# Varying a helical minibinder against a DUF4783 protein

The target, a DUF4783 domain-containing protein from Bacteroidota: MKRTLQLLLSLMMVFAVAKAADVFDDIGSAIRTGDARQIARYFNNNVDLTVFNQEEVYSKAQAEMVLKDFFSKNSPKSFTIIHRGVSKEGARYAIGTLTTTQGQNIRTYFFFKESGGMAYIQELRFEKE

The starting design, a 90-residue minibinder: SDEDEEFDERELEELFPYMSEKDKAKFGRLKRAMAMYEGDPDTEDFADVRARLAREIRSLYRYLIRKYRRVRRRAEAGESPAAVAALAAA

Backbone model:
Amino acid sequence: MKRTLQLLLSLMMVFAVAKAADVFDDIGSAIRTGDARQIARYFNNNVDLTVFNQEEVYSKAQAEMVLKDFFSKNSPKSFTIIHRGVSKEGARYAIGTLTTTQGQNIRTYFFFKESGGMAYIQELRFEKE
Amino acid sequence: SDEDEEFDERELEELFPYMSEKDKAKFGRLKRAMAMYEGDPDTEDFADVRARLAREIRSLYRYLIRKYRRVRRRAEAGESPAAVAALAAA
Repeated sequence: MKRTLQLLLSLMMVFAVAKAADVFDDIGSAIRTGDARQIARYFNNNVDLTVFNQEEVYSKAQAEMVLKDFFSKNSPKSFTIIHRGVSKEGARYAIGTLTTTQGQNIRTYFFFKESGGMAYIQELRFEKE
Repeated sequence: SDEDEEFDERELEELFPYMSEKDKAKFGRLKRAMAMYEGDPDTEDFADVRARLAREIRSLYRYLIRKYRRVRRRAEAGESPAAVAALAAA
């Protein structure tokens, strides 16, 4: 038990560091492939999620379900980040364009904070252009 | 022309305790939009996004500051906590 817990904690630490180093690329890839589960691994416990005209604060689990539904109705073809930045408090964000298989362009914002070596999405927004 | 409120982040922070939960979320959205707007303007493609952020910041600020100045005035005038909470929830 002690040895198994120490091994699990070590693996979690290594995994978390690797994920934080590539968070923009990981989230961007997950958006491009419509992988709501992969995005949800980064959700804060409560996340501000906007889908077109509907903005709500969701739990992590609810936000994953909303994202699954969004991607089922808006199948990604490509996703391009047009801007990324860091605030002086260390919060990170990206602004991009999601193009659907139906040819629709969707403005996409994601905003996350890092705490304890982990990234936490505070806001994810999809707006029609 | 129009007397738009000058941006006063300190006053908005003072109004935070009066905000409904929904409007506290809008305040969070305002702060995140400001962080993105104040970010490095390193590409010409960002100009259109930055203009949209500026309009959103102005809209959220105007909504929150006008509503919560009124809510605070009513609370300071001695209205019941229930009446003040109902006004914030409206």

The site lies mostly on the target's β-strands. Tyr93, Ile95, Tyr109 and Phe111 form an aromatic and aliphatic patch, accompanied by His83, the acidic Asp48, Glu55, Glu123 and Glu127, and the basic Arg107 and Arg125. The binder meets this surface with helix 2, helix 3 and the loop between them.

All complexes here are computed models, and all binding outcomes are predictions drawn from them. Each round makes substitutions in the working design, the best binder so far, and is judged against it.

## Round 1: Arg32→Lys

Binder Arg32, on helix 2, forms salt bridges with target Asp48 and Glu123 and rests against Phe111. Lysine is expected to hurt, so arginine stays. The variant has no reliable docked position, but the result suggests that positive charge alone is insufficient.

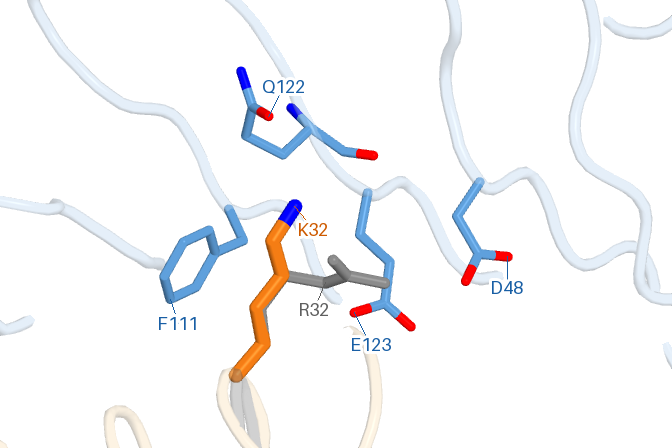
Arg32→Lys overlaid on the earlier pose, with the old side chain gray, the new one orange, and target Asp48, Phe111 and Glu123 blue. Throughout, dashed lines are the polar contacts of just the one model drawn; the text counts only contacts that most of the models share.

## Round 2: Arg32→Val

The same arginine, bridging two target acids, becomes a small hydrophobic residue. This is expected to hurt and is dropped. No trustworthy complex emerges; presumably valine lacks both the charge and the reach for those bridges.

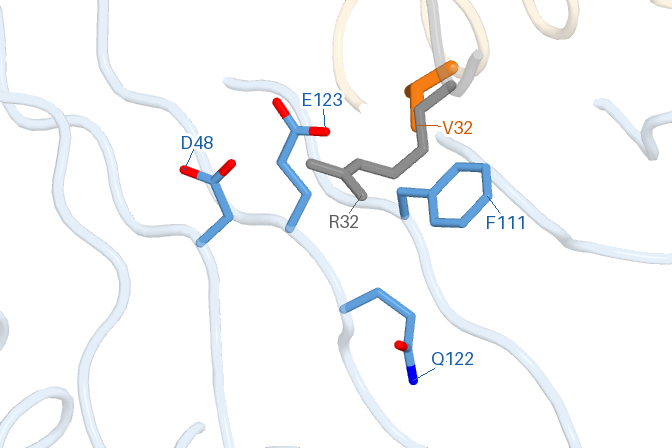
Arg32→Val with target Asp48, Phe111 and Glu123.

## Round 3: Leu53→His

Binder Leu53, on helix 3, only grazes target Tyr109. Histidine is expected to help greatly and enters the working design.

Its ring lies against Tyr109. Elsewhere, the backbone of binder Gly39 gains hydrogen bonds to target His83 and Tyr93, while binder Arg29 gains a salt bridge to target Asp48 and loses packing against Glu55. A flat, polar ring may seat the whole binder better here.

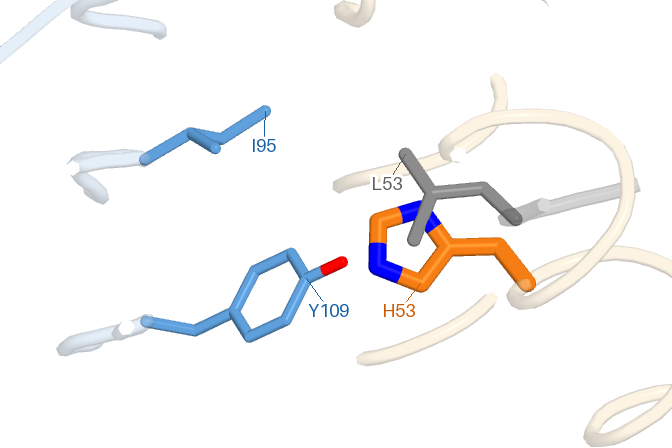
Leu53→His with target Ile95 and Tyr109.

## Round 4: Glu56→Met

On helix 3, binder Glu56 pairs with target Arg125 but also sits near the negative Glu123. The substitution is expected to help, and Met56 is carried forward.

Methionine packs along target Arg125, which now hydrogen-bonds to binder His53, and binder Ala35 meets target Phe111. Added packing and relief from acid–acid repulsion probably outweigh the lost salt bridge.

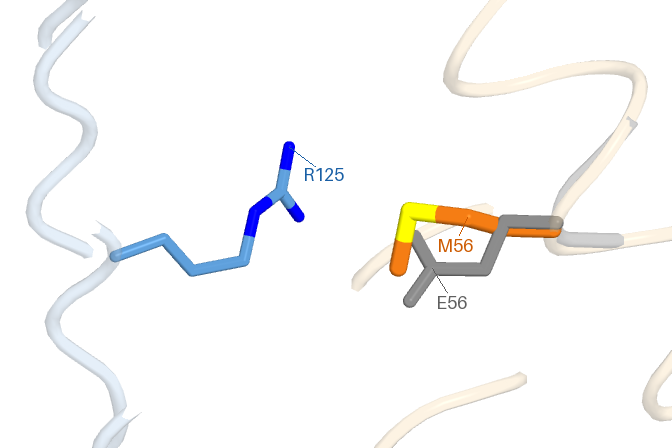
Glu56→Met with target Arg125.

## Round 5: Asp45→Glu, His53→Leu, Met56→Arg

Binder Asp45, in the loop, has no lasting target contact. His53 touches target Tyr109 and Arg125, and Met56 also meets Arg125. Together the substitutions are expected to make little difference, so the working design stands.

Glu45 remains unengaged and Leu53 packs against target Tyr109. Arg56 lies along target Arg125 despite their like charges and forms a salt bridge with Glu127. Hydrogen bonds to target Arg125 and Tyr93 are lost, so gains and losses may cancel.

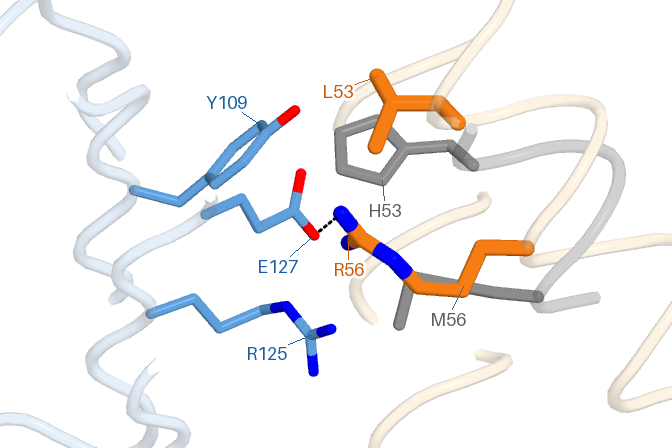
Met56→Arg and His53→Leu with target Tyr109, Arg125 and Glu127.

## Round 6: Val49→Phe

Binder Val49, on helix 3, lightly brushes target Ile95, Arg107 and Tyr109. Phenylalanine is expected to hurt badly and is set aside.

The ring does pack against Ile95 and Tyr109, but the binder's backbone loses hydrogen bonds to target His83 and Tyr93. The extra bulk likely disturbs the fit at the end of helix 2.

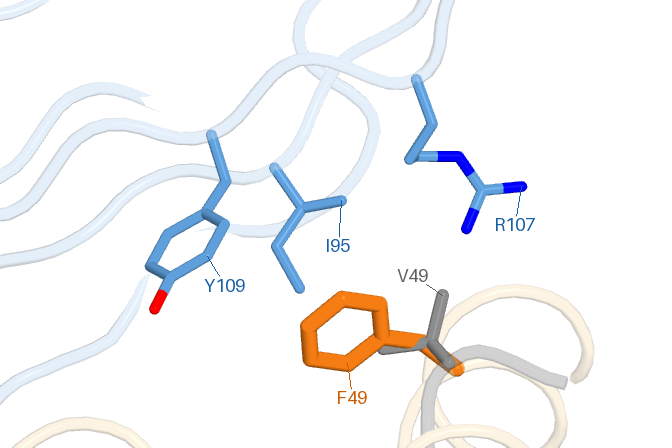
Val49→Phe with target Ile95, Arg107 and Tyr109.

## Round 7: His53→Leu

Binder His53 rests on target Tyr109 and hydrogen-bonds to Arg125. Restoring leucine alone is expected to hurt considerably, so histidine remains.

Leucine scarcely reaches Tyr109 and cannot make the hydrogen bond, and the binder shifts. The contrast with round 5 suggests that the accompanying substitutions there compensate for losing histidine.

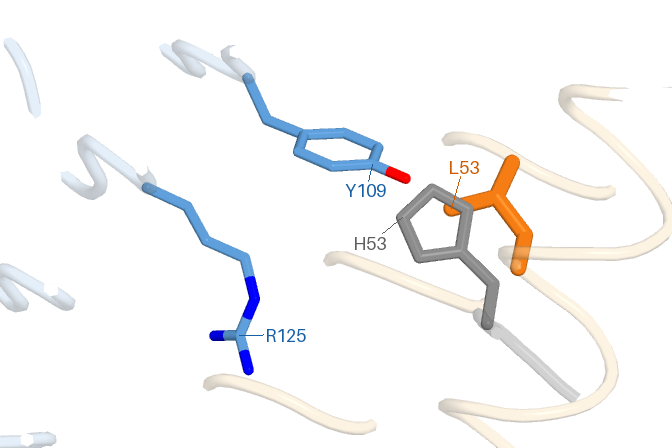
His53→Leu with target Tyr109 and Arg125.

## Round 8: Ala25→Tyr, Asp40→Asn, Arg52→Thr

In the binder, Ala25 on helix 2 skims target Val57, loop residue Asp40 hydrogen-bonds to target Tyr93, and Arg52 on helix 3 pairs with target Glu127. The combination is expected to hurt severely and is discarded.

The binder moves, and Tyr25 engages target Asn46 and Val57, while Asn40 and Thr52 keep only faint contacts. The lost polar interactions may be responsible, though no single substitution can be blamed.

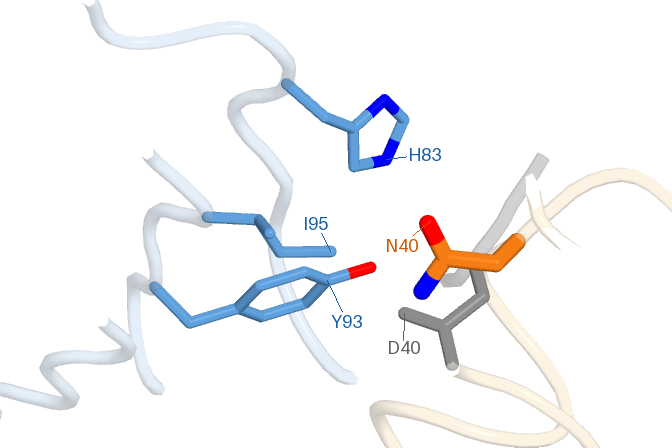
Asp40→Asn with target His83, Tyr93 and Ile95.

## Round 9: Phe46→Leu, Arg52→Tyr, His53→Glu

Binder Phe46, in the loop, covers target Ile82, His83 and Ile95. Arg52 bridges to target Glu127, and His53 meets target Tyr109 and Arg125. Replacing all three is expected to hurt greatly, and none is kept. The binder's placement becomes uncertain, and the individual effects cannot be separated.

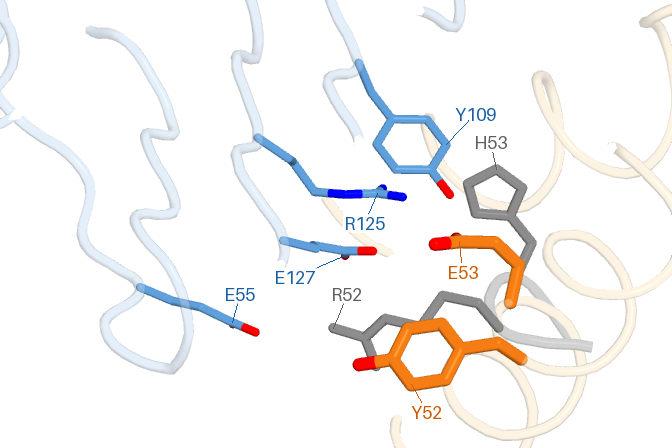
Arg52→Tyr and His53→Glu overlaid on the earlier pose, with target Tyr109, Arg125 and Glu127.

## Round 10: Arg10→Glu

Binder Arg10, on helix 1, makes no persistent contact with the target. Reversing its charge is expected to hurt substantially, so Arg10 stays.

Glu10 is equally unengaged, yet packing on target Phe111 and backbone hydrogen bonds to Tyr93 are lost elsewhere. Contacts at position 10 do not explain this result.

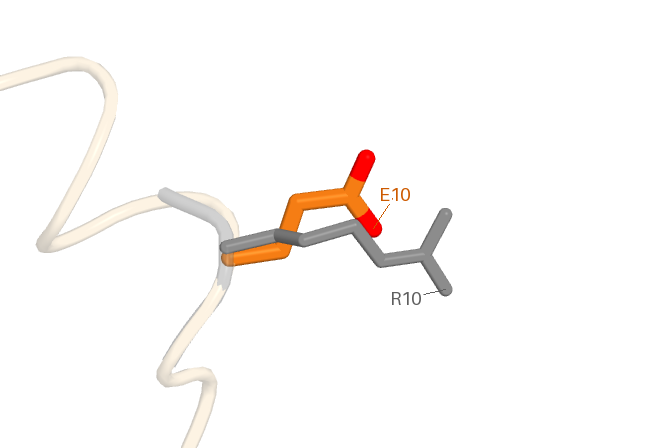
Arg10→Glu with the old binder overlaid on the new pose and no target residue near enough to draw.

## Round 11: Ala25→Phe, Arg29→Ser, Asp48→Trp

Binder Ala25 grazes target Val57, and Arg29, also on helix 2, forms salt bridges with target Asp48 and Glu55. The binder's own Asp48, on helix 3, has no steady target partner. This set is expected to hurt heavily and is left behind. The complex is too uncertain to read, although losing Arg29's bridges is one plausible contributor.

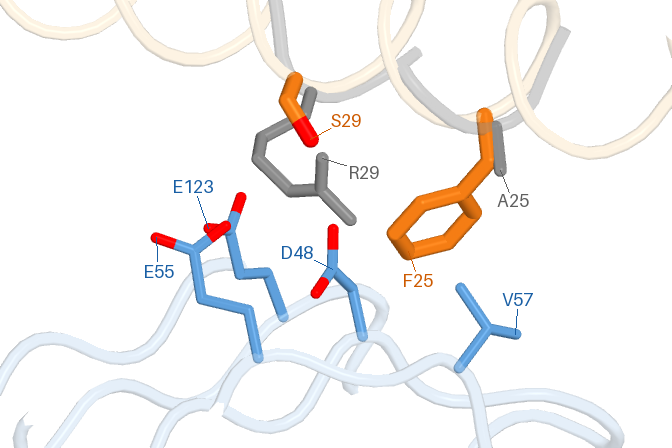
Ala25→Phe and Arg29→Ser overlaid on the earlier pose, with target Asp48, Glu55 and Val57.

## Round 12: Arg32→Gly

Binder Arg32 still links target Asp48 and Glu123 while leaning on Phe111. Glycine is expected to hurt sharply and is not adopted. No dependable pose results. Removing the side chain forfeits its contacts and may also loosen helix 2.

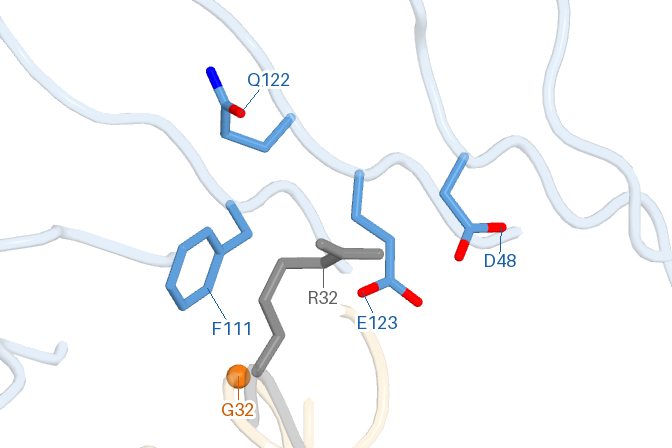
Arg32→Gly overlaid on the earlier pose, with target Asp48, Phe111 and Glu123.

## Round 13: Arg32→Trp

A large aromatic residue replaces the same arginine beside target Phe111 and the two acids. It too is expected to hurt greatly, and arginine is retained. The binder cannot be placed with confidence, but bulk apparently does not replace a long side chain whose charged tip can engage two carboxylates.

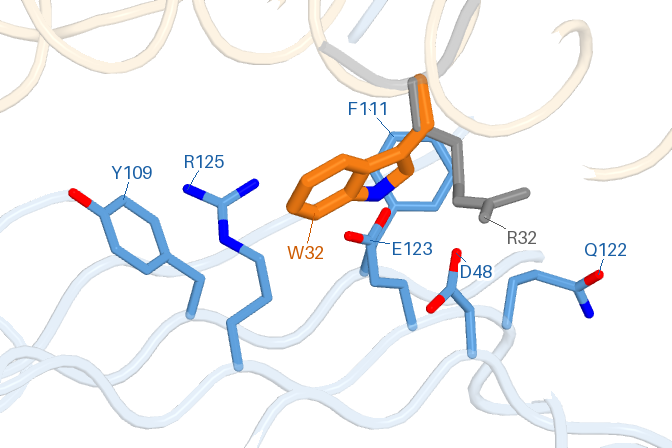
Arg32→Trp overlaid on the earlier pose, with target Asp48, Tyr109, Phe111 and Glu123.

## Round 14: Met56→Tyr

Binder Met56 lies along target Arg125. Putting tyrosine there is expected to hurt a great deal, so the working design is unchanged.

Tyrosine both packs against Arg125 and hydrogen-bonds to it. However, the binder shifts, losing Ala35's contact with target Phe111 and Gly39's bond to target His83. A rigid ring probably fits less easily here than a flexible chain.

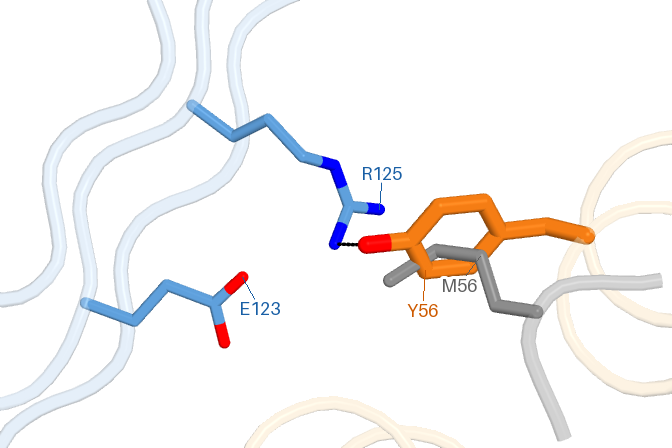
Met56→Tyr with target Glu123 and Arg125.

## Round 15: Met36→Gly, Phe46→Trp, Arg52→Ala

Binder Met36, on helix 2, nestles against target Tyr93 and Phe111. Phe46 covers target Ile82, His83 and Ile95, and Arg52 pairs with target Glu127. The trio is expected to hurt badly and is rejected. Without a credible docked model, lost packing, crowding by tryptophan and the missing salt bridge all remain possible causes.

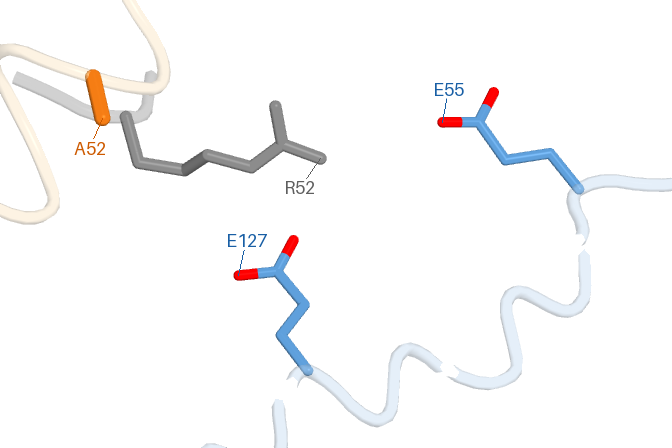
Arg52→Ala overlaid on the earlier pose, with target Glu55 and Glu127.

## Round 16: Pro41→Gln

In the binder's loop, Pro41 sits against target His83. Glutamine is expected to hurt, and proline stays.

Gln41 still touches His83, but nearby binder residues lose backbone hydrogen bonds to target His83 and Tyr93, along with packing on Lys88. Proline's rigidity may hold this stretch in shape.

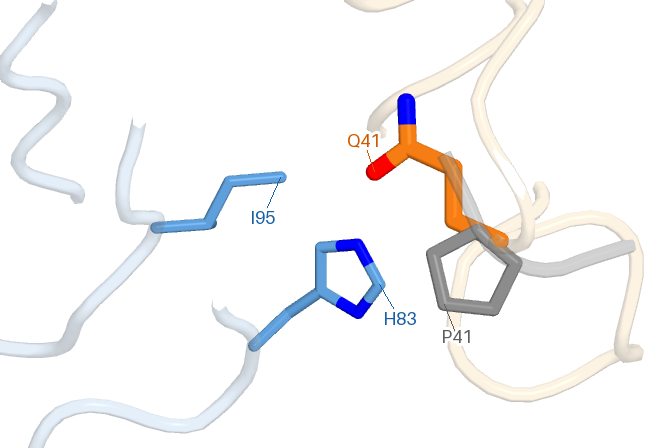
Pro41→Gln with target His83 and Ile95.

## Round 17: Asp40→Leu, His53→Leu, Met56→Arg

Binder Asp40 hydrogen-bonds to target Tyr93, His53 contacts target Tyr109 and Arg125, and Met56 rests on that same arginine. Together these substitutions are expected to help, and all enter the working design.

Leu40 packs against target His83, Leu53 against target Tyr109, and Arg56 against target Arg125. Binder Met36 reaches target Ile95, while hydrogen bonds to Tyr93 are lost. Round 5 shares two of these substitutions and comes out level, which points to Leu40's packing as the gain, although Asp45→Glu in that round blurs the comparison.

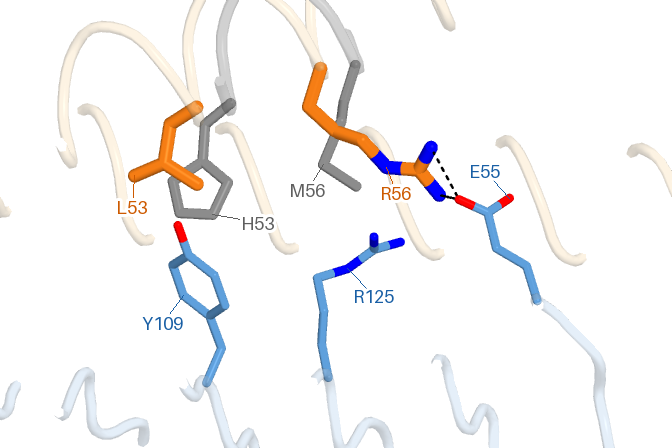
Met56→Arg and His53→Leu with target Glu55, Tyr109 and Arg125.

## The best design

The round 17 variant ranks highest, with predicted binding far better than the start's. It differs from the start by Asp40→Leu and Glu56→Arg.

Its sequence: SDEDEEFDERELEELFPYMSEKDKAKFGRLKRAMAMYEGLPDTEDFADVRARLARRIRSLYRYLIRKYRRVRRRAEAGESPAAVAALAAA

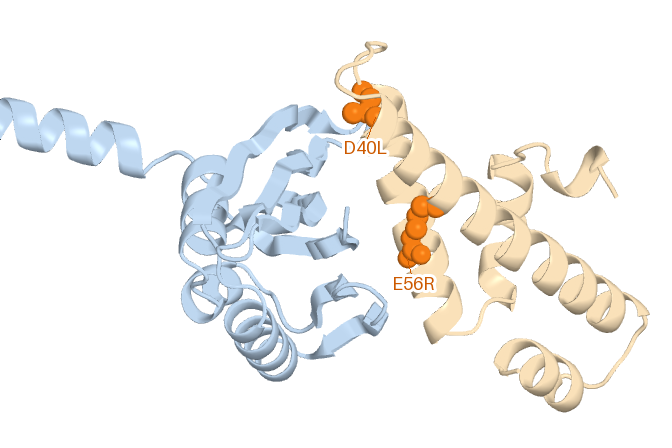
The final complex, with the target pale blue, the binder pale orange and side chains that differ from the start as orange spheres.

## What this target wants

On helix 2, the predictions favor arginines facing the target's acids. Binder Arg32, between target Asp48 and Glu123, outranks lysine, valine, glycine and tryptophan. Binder Arg29 adds salt bridges and Met36 covers the hydrophobic patch, though neither is varied alone.

In the loop, they favor nonpolar packing around target His83 from binder Leu40, Pro41 and Phe46. On helix 3, they favor compact Val49, Arg52 paired with target Glu127, and a long, flexible, non-acidic residue at 56 along target Arg125. Binder positions 53 and 56 appear coupled: histidine is much preferred beside methionine, while leucine serves in the combinations containing arginine.

The predictions disfavor phenylalanine at 49, tyrosine at 56 and, for unclear reasons, glutamate at 10. An added local contact is expected to be a poor trade when it unsettles the rest of the interface.